# Side-chain replacements in a minibinder against a Nocardia colli ester cyclase

A lone tryptophan stands among the aliphatic side chains of the site considered here, a patch of helices, strand and loops on an ester cyclase from Nocardia colli. Facing it is a helical minibinder of 64 residues.

Target sequence: MKIMSSAHGDAESASREERNKQIVVDAYERMNNRDLTVFDEHPGLLALAEYMPIAWEAIPDFSSTIEQIIAENDLVAIQCIVHGTHSGSGFLGQPTGESLRFPGAWIDRVEDGKIVQHSGATHWITVLYQIGVLPISEEHNPAL

Starting binder sequence: SNEAIKKIFIQMVKEIVSEYAKDPKEAELILNKLLKLAKKQYSDSPEGEKMIKELEKAFKELMS

Computed backbone of the complex, before any changes:
């Protein structure tokens, strides 16, 4: 059995993957807490600095919970559920007061303790059903 | 920013086109409703009106 260096490499990779998962978990918790410095510390999240305030305006209590998280090498994949209330005016229109629960998924690349790439999506069509934009309403009815 | 708002709407349009691929008449009605919502919220400035026109163009391209 002369593959101790291979087994050692696997243990180091698993340890790095666990640290990378924790970095991602911590970053997402900071976004939930409106710690905007997270966007400066993680270059891969810079685009979210433009998007998250738009979401927060419509959904002031926007909060994501990681449901599943996996890591391989420098990649961390997340499946999460977003919770909130449509209590703000904004891109979803006038507030409806509806409770929101919708999924999101994305992949982050972590290098040297920082998220350097971020890609993915949330399922906004679910929100459209929850606030009554979908299905098509009677407001399209020409008899009215 | 209006660019970020536009990207969120484009994401929703792509989701609708994908979900209703076999029902393009329903997809068109839904997209028209989204455009009406966007106009109500954002057409009060020149920048918002520009965004709305860009959304209309993207709508047509994604439906074609």
């Amino acid at each position: 059995m002369k593959i101790m260096s291979s087994a050692h490499g696997d243990a180091e990779s698993a340890s790095r993957e666990e640290r990378n998962k924790q970095i991602v978990v911590d970053a997402y918790e900071r976004m939930n807490n409106r710690d905007l410095t997270v966007f400066d510390e993680h270059p891969g999240l810079l685009a979210l600095a433009e998007y998250m305030p738009i979401a927060w305006e419509a959904i002031p209590d926007f909060s994501s919970t990681i449901e599943q998280i996996i890591a391989e090498n420098d990649l961390v994949a997340i499946q999460c559920i977003v919770h909130g209330t449509h209590s703000g005016s904004g891109f979803l229109g006038q507030p409806t007061g509806e409770s929101l629960r919708f999924p999101g998924a994305w992949i982050d690349r972590v290098e040297d303790g920082k998220i350097v790439q971020h890609s993915g999506a949330t399922h906004w069509i679910t929100v459209l059903y929850q606030i009554g934009v979908l299905p098509i309403s009677e407001e399209h009815n020409p008899a009215l | 920013s209006n660019e970020a708002i536009k990207k969120i709407f484009i994401q929703m349009v792509k989701e609708i086109v994908s979900e209703y691929a076999k029902d393009p008449k329903e997809a068109e009605l839904i997209l028209n409703k989204l455009l009406k919502l966007a106009k109500k919220q954002y057409s009060d400035s020149p920048e918002g009106e520009k965004m709305i026109k860009e959304l209309e163009k993207a709508f047509k391209e994604l439906m074609s």

The binder's first helix runs past target Glu50, Ile54, Phe91 and the tryptophan, Trp124, while its second helix meets the target loops around Leu92 and Leu134. All complexes are computed models, and all binding outcomes are predicted from them rather than measured. Each design derives from the best one so far, called the working design.

## S1R, I5L, I8G and E19R

These replacements fall in and just before the first helix. Binder Ile5 rests on target Ile54, and Ile8 on Ile54, Phe91 and Trp124, whereas Ser1 and Glu19 only graze the target. With all four, predicted binding weakens sharply, and no reliable placement emerges. Glycine removes a hydrophobic side chain and destabilizes helices, which makes I8G a likely, though unisolated, cause.

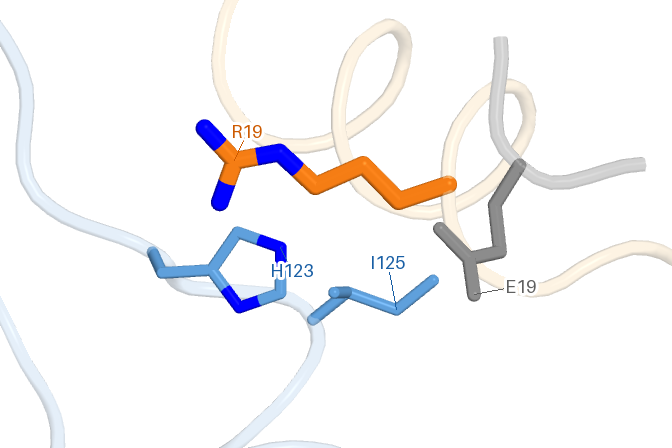
E19R near target His123 and Ile125, with the variant overlaid on the earlier pose, the old side chain gray, the new one orange and target residues blue. In every panel, a dashed line is a polar contact in that particular model; the description keeps to bonds found in a majority of the models.

## I8A and Y20M

Binder Ile8 again gives up the side chain that meets target Phe91 and Trp124, and binder Tyr20 loses the hydroxyl that hydrogen-bonds to target Tyr129. Engineered into the working design, the pair is predicted to loosen binding greatly. The binder cannot be placed with confidence. Alanine suits a helix, so lost bulk at position 8 could explain both designs so far, although Met20 may contribute.

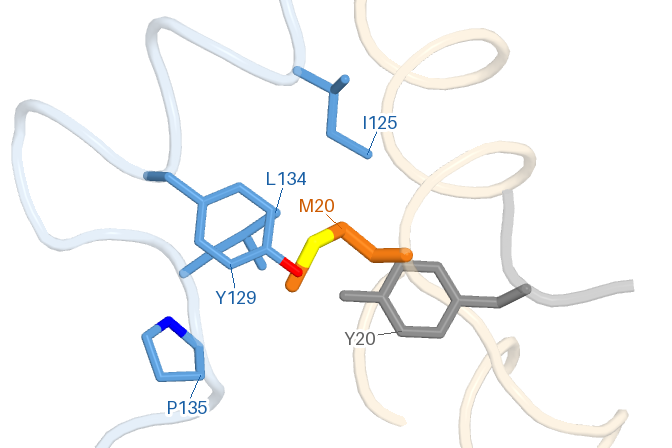
Y20M overlaid on the earlier pose, beside target Ile125, Tyr129, Leu134 and Pro135.

## E15Q

Binder Glu15, in the first helix, lies against target His123 through Ile125 and hydrogen-bonds to the backbone of Trp124 and Ile125. Evaluated with E15Q, the binder is predicted to bind more strongly than the working design. Gln15 keeps those bonds and adds one to the backbone of target Thr122, while binder Gln11 gains bonds to Thr122 and Trp124. An amide both donates and accepts hydrogen bonds, which probably suits this exposed backbone better than a carboxylate does. E15Q is carried forward.

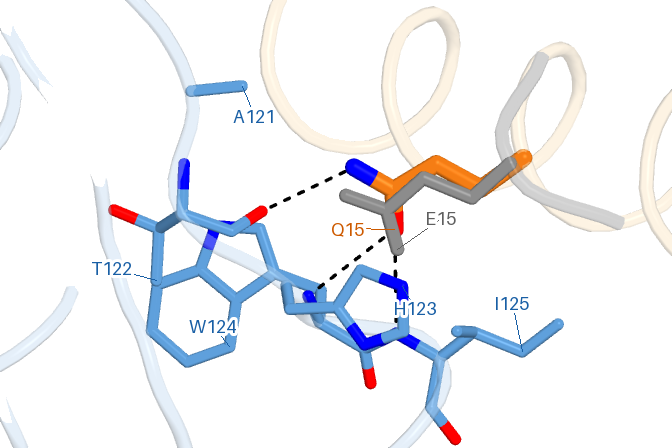
E15Q beside the target segment from Ala121 to Ile125.

## K33Y and L37F

In the second helix, binder Lys33 touches target Val133 and bonds to its backbone, and binder Leu37 covers target Leu92 and Gly93. For the variant with K33Y and L37F, computed affinity falls far below that of the working design. Tyr33 meets target Leu134 and Pro135, Phe37 meets Leu92 and Val133, and the binder shifts, separating its Ile8 from target Trp124. The added bulk may be accommodated at the first helix's expense.

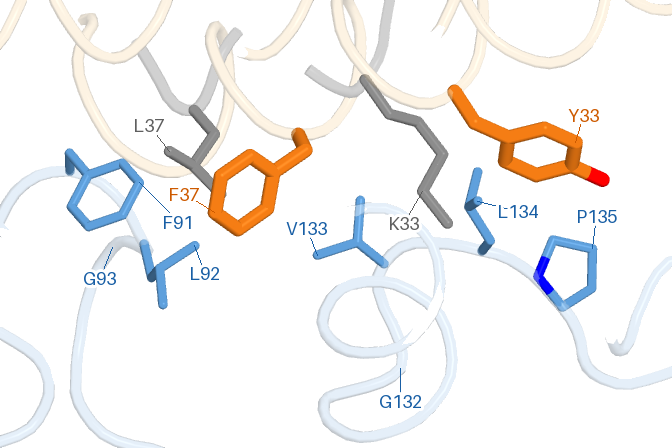
L37F and K33Y with target Phe91 to Gly93 and Gly132 to Pro135.

## A4L

Binder Ala4, early in the first helix, sits against target Glu50 and Tyr51. If A4L goes ahead, the working design is expected to remain the better binder. Leu4 contacts target Glu50 and Ile54, and despite new contacts along the second helix, binder Gln11 loses its bonds to target Thr122 and Trp124. Leucine may be too large to let the first helix settle as before.

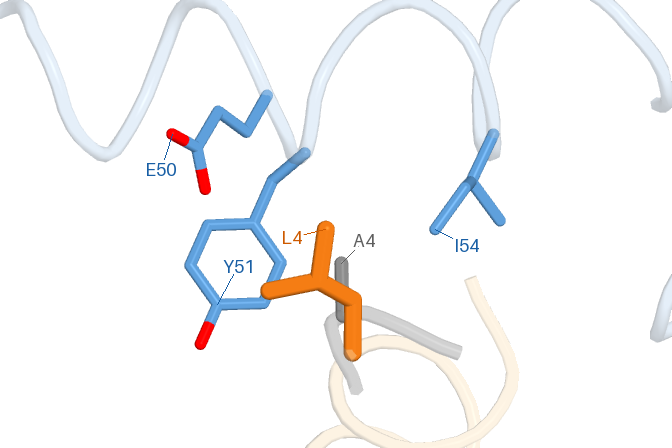
A4L beside target Glu50, Tyr51 and Ile54.

## L34H

Binder Leu34, in the second helix, leans on target Leu128. Carrying L34H, the binder is predicted to bind far worse than the working design. The model offers no dependable arrangement to inspect, but a polar imidazole is plausibly a poor partner for leucine and may also disturb the binder's own core.

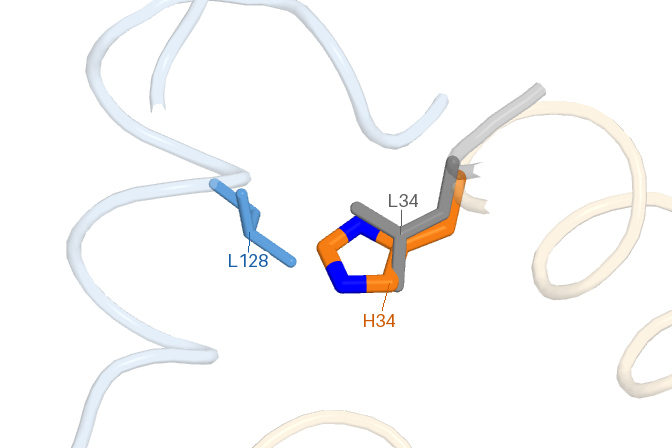
L34H beside target Leu128.

## L37F

Binder Leu37, which covers target Leu92 and Gly93, is now replaced alone. With L37F, predicted binding improves. The ring keeps Leu92 and reaches target Val133, apparently bridging the two loops well enough to offset lost hydrogen bonds from binder Gln11 and Lys33. The earlier paired loss therefore traces to Tyr33, at least in the company of Phe37. L37F joins the working design.

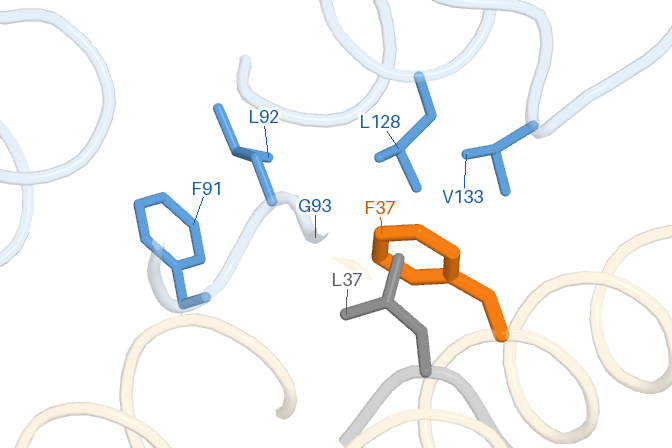
L37F among target Phe91, Leu92, Gly93, Leu128 and Val133.

## I5M, K7E, I8V and E26Y

Binder Ile5 touches target Ile54, and Ile8 now nestles among target Tyr51, Phe91 and Trp124. Binder Lys7 and Glu26 have no lasting target partner. Built into the working design, the four replacements loosen modeled binding severely, leaving the binder's position uncertain. A smaller residue at position 8 once more accompanies a large loss, suggesting that even valine underfills this aromatic cluster, though the other replacements could share the blame.

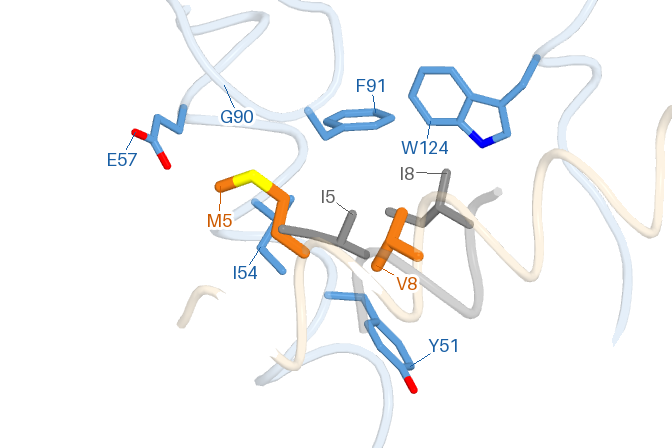
I8V and I5M with nearby target residues, including Tyr51, Ile54, Phe91 and Trp124.

## K6L, A38V and Q41T

Binder Lys6 and Ala38 make no consistent target contact, and Gln41 only brushes the target loop from Gly90 to Gly93. Evaluated with these replacements, the binder is predicted to bind more strongly than the working design. The contacts are essentially unchanged and do not explain the gain. All three are retained.

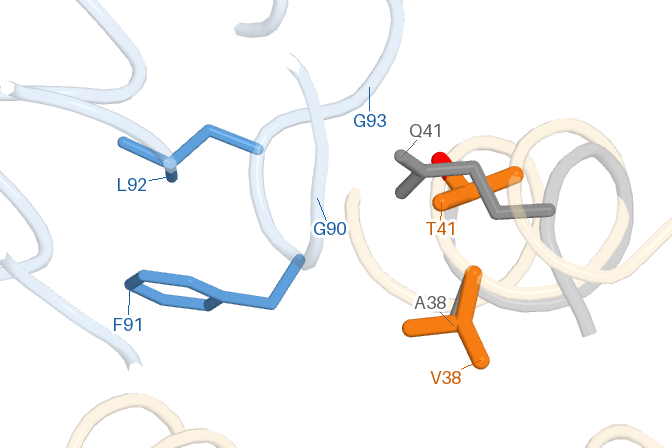
Q41T and A38V near target Gly90, Phe91, Leu92 and Gly93.

## F9Y and Y20S

In the first helix, binder Phe9 lies against target Phe91, and binder Tyr20 bonds to target Tyr129. For the variant with F9Y and Y20S, computed affinity rises above that of the working design. Tyr9 preserves the ring contact and adds a hydrogen bond to the Phe91 backbone, while Ser20 lets go of the target. Binder Glu19 and Phe37 also pick up target His123 and Gly93, respectively. The new bond is a plausible source of the gain, but neither replacement is tested alone. Both are kept.

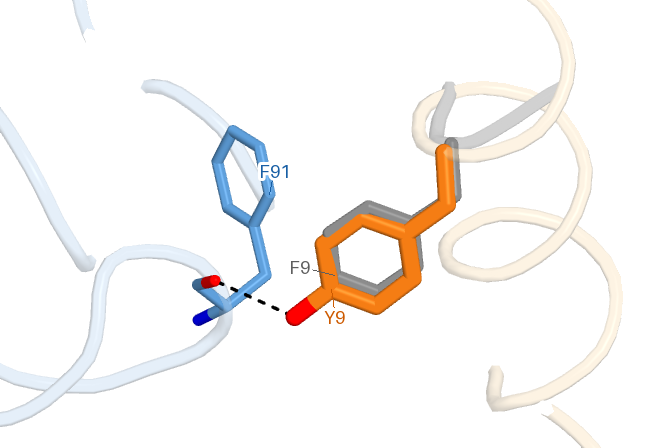
F9Y beside target Phe91.

## Y9N, I16R and E19D

Along the first helix, binder Tyr9 holds target Phe91, Ile16 touches target Ile125, and Glu19 bonds to target His123. If these replacements go ahead, the working design is expected to be much the better binder. No trustworthy complex results. Removing an aromatic ring, putting a charge against Ile125 and shortening the acidic side chain could each do harm.

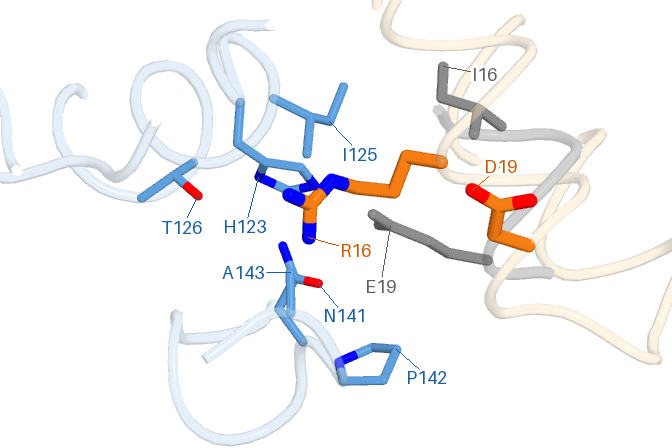
I16R and E19D overlaid on the earlier pose, near target His123, Ile125, Thr126 and Asn141 to Ala143.

## A4T

Binder Ala4, next to target Glu50 and Tyr51, now becomes a small polar residue. Carrying A4T, the binder is predicted to bind much like the working design. Thr4 hydrogen-bonds to Glu50 and reaches target Ile54, but binder Lys7 loses target Tyr51. These changes may cancel, and a surface hydrogen bond often gains little over one to water. The working design keeps alanine.

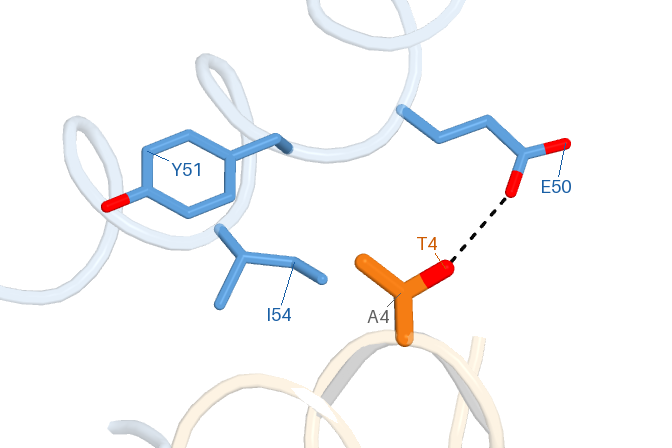
A4T beside target Glu50, Tyr51 and Ile54.

## I30N

Binder Ile30, in the second helix, rests on target Leu134. With I30N, predicted binding holds steady. Asn30 maintains the contact, and binder Glu19 trades target His123 for Tyr129. Position 30 thus seems not to require a hydrophobic side chain. The working design is unchanged.

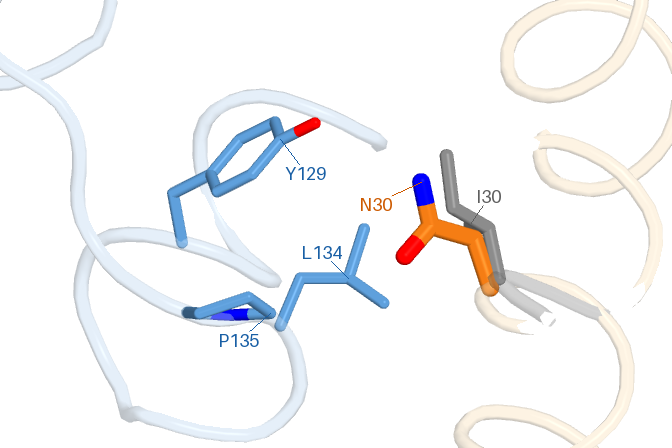
I30N near target Tyr129, Leu134 and Pro135.

## Q11Y, Q15E, I16S and E19A

These binder residues all face the target segment from Ala121 to Ile125. Gln11 skims it, Gln15 bonds to its backbone, Ile16 meets Ile125, and Glu19 bonds to His123. Introduced together, the replacements are predicted to loosen binding markedly. Glu15 retains a backbone bond only to Ile125, Ser16 scarcely reaches that residue, and Tyr11 and Ala19 have no stable partner. The loss agrees with the earlier preference for Gln15, though thinner packing probably contributes.

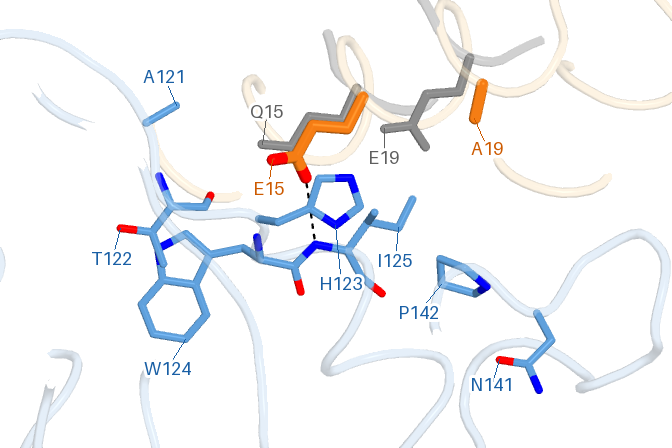
Q15E and E19A with target Ala121 to Ile125, Asn141 and Pro142.

## S1Q, Y9W and K33D

Binder Ser1 bonds to target Glu50, Tyr9 bonds to the backbone of target Phe91, and Lys33 lies along target Leu134 and Pro135. Evaluated with these replacements, the binder is predicted to bind more weakly than the working design. Gln1 disengages, Trp9 keeps Phe91 and gains target Leu128 but forfeits the backbone bond, and the shorter Asp33 misses Pro135. Any of these losses might outweigh the added aromatic surface.

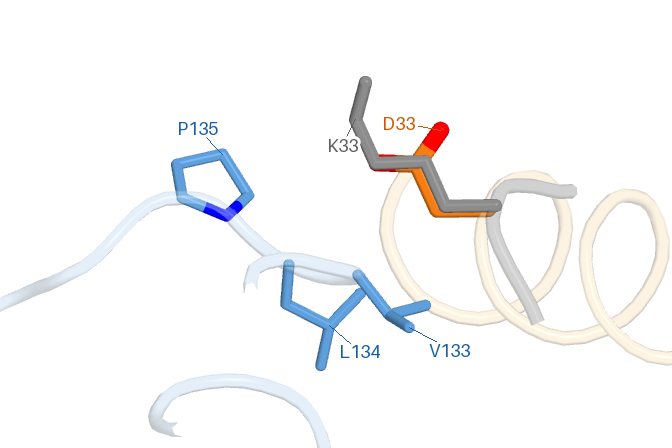
K33D beside target Val133, Leu134 and Pro135.

## A4T, S20F, I30N and K33R

Binder Ala4 adjoins target Glu50 and Tyr51, Ser20 lacks a target partner, Ile30 touches target Leu134, and Lys33 spans Leu134 and Pro135. For the variant with all four replacements, computed affinity increases relative to the working design. Thr4 bonds to Glu50, Phe20 reaches target His140, and Asn30 and Arg33 preserve their predecessors' contacts. Binder Leu34 regains target Leu128, and Glu19 moves from target His123 to Ile125. Since A4T and I30N are each neutral alone, the gain may come from Phe20, Arg33 or the combination. All four are carried forward.

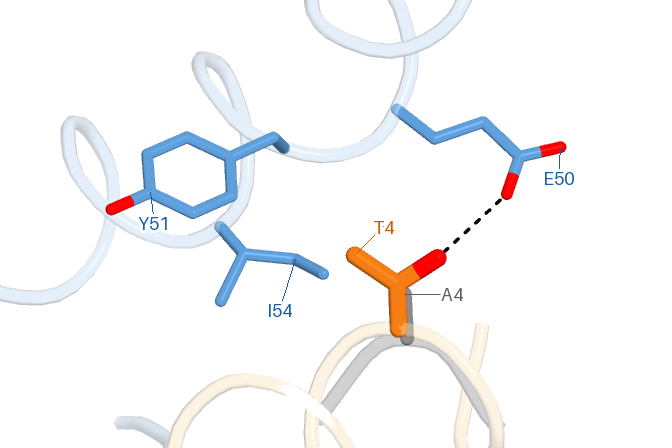
A4T with target Glu50, Tyr51 and Ile54.

## I16T, F20Y and F37Y

Each replacement puts a hydroxyl at a nonpolar binder position: Ile16 against target Ile125, Phe20 against target His140, and Phe37 among target Leu92, Gly93 and Val133. If they go ahead, the working design is expected to remain the better binder by far. Tyr20 bonds to target Tyr129 and Tyr37 to the Leu92 backbone, but Tyr37 loses Gly93 and Thr16 nearly leaves Ile125. The new bonds probably fail to repay the lost packing and the cost of stripping water from polar groups.

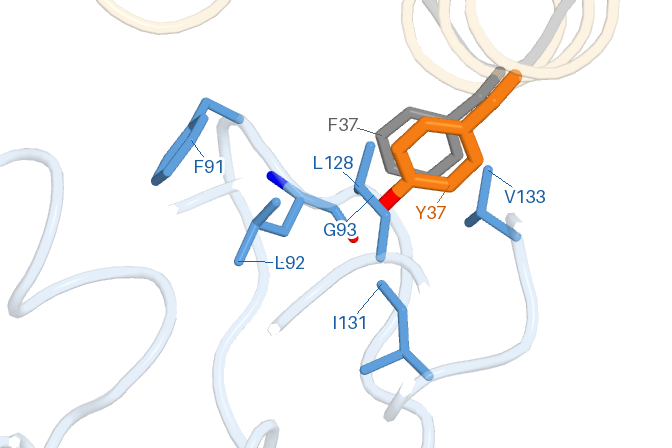
F37Y among target Phe91 to Gly93, Leu128, Ile131 and Val133.

## Y9N, E19D and R33Y

Binder Tyr9 engages target Phe91, Glu19 leans on target Ile125, and Arg33 covers target Leu134 and Pro135. Carrying these replacements, the binder is predicted to bind far worse than the working design. Asn9 loses Phe91, Asp19 makes only glancing contacts, Tyr33 keeps just Pro135, and binder Leu34 parts from target Leu128. Each new residue has appeared in an earlier large loss, and their shares here cannot be separated.

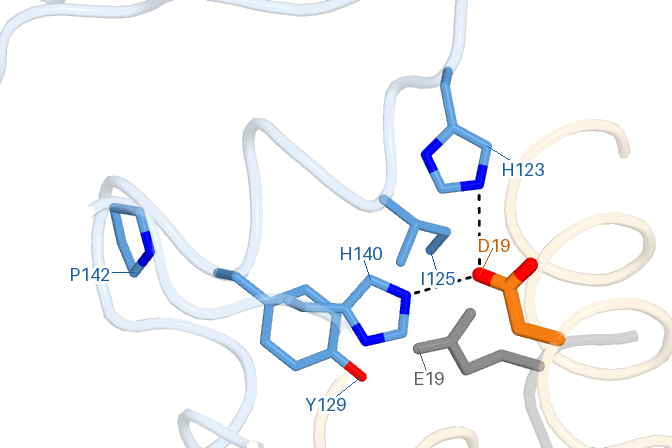
E19D near target His123, Ile125, Tyr129, His140 and Pro142.

## E19P

Binder Glu19 lies late in the first helix, against target Ile125. With E19P, predicted binding weakens. Pro19 makes no persistent target contact, and binder Ile16 also loses Ile125. Proline lacks the backbone hydrogen that helices use for bonding, so it likely distorts this turn.

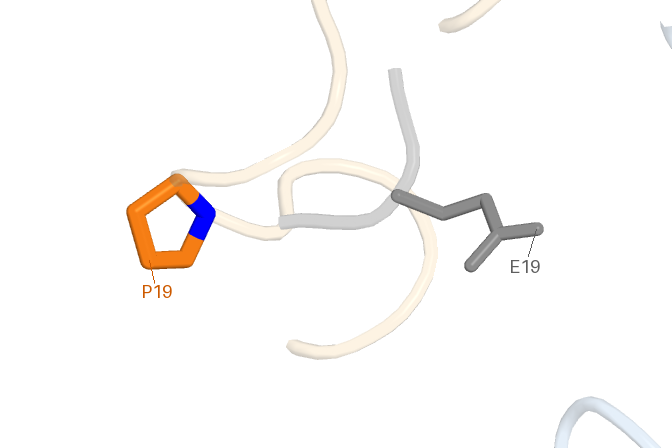
E19P, with the old binder overlaid on the new pose and no target residue near enough to draw.

## The resulting binder and what the target favors

The best design overall is the one formed by A4T, S20F, I30N and K33R, and it is predicted to bind far better than the start. Relative to the starting binder, it carries A4T, K6L, F9Y, E15Q, Y20F, I30N, K33R, L37F, A38V and Q41T.

Final binder sequence: SNETILKIYIQMVKQIVSEFAKDPKEAELNLNRLLKFVKKTYSDSPEGEKMIKELEKAFKELMS

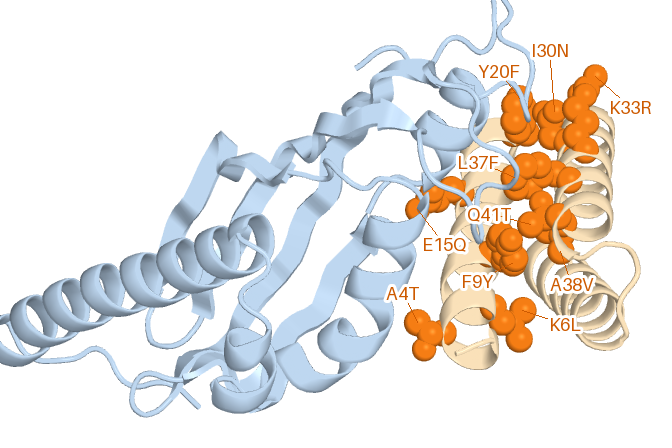
The final complex, with the target pale blue, the binder pale orange and side chains that differ from the start as orange spheres.

The predictions favor a hydrophobic binder face supported by hydrogen bonds to exposed target backbone. Single replacements give the firmest guidance: glutamine at binder position 15 for the backbone of target Thr122, Trp124 and Ile125, phenylalanine at 37 between target Leu92 and Val133, and nonpolar leucine at 34 against target Leu128. Grouped replacements suggest keeping binder Ile8 among target Tyr51, Phe91 and Trp124, Tyr9 on the ring and backbone of Phe91, and Ile16 against Ile125. Binder Met12 also covers Trp124 and Leu128, but is never varied.

At the margins, the models favor a small residue at binder position 4 and a long lysine or arginine at 33. They accept isoleucine or asparagine at 30, and phenylalanine at 20 may help by reaching target His140. They disfavor leucine at 4, proline at 19, histidine at 34 and tyrosine at 33 beside Phe37. Less certainly, they argue against smaller side chains at 8, 9 or 16, and against hydrogen bonds gained at the expense of hydrophobic packing.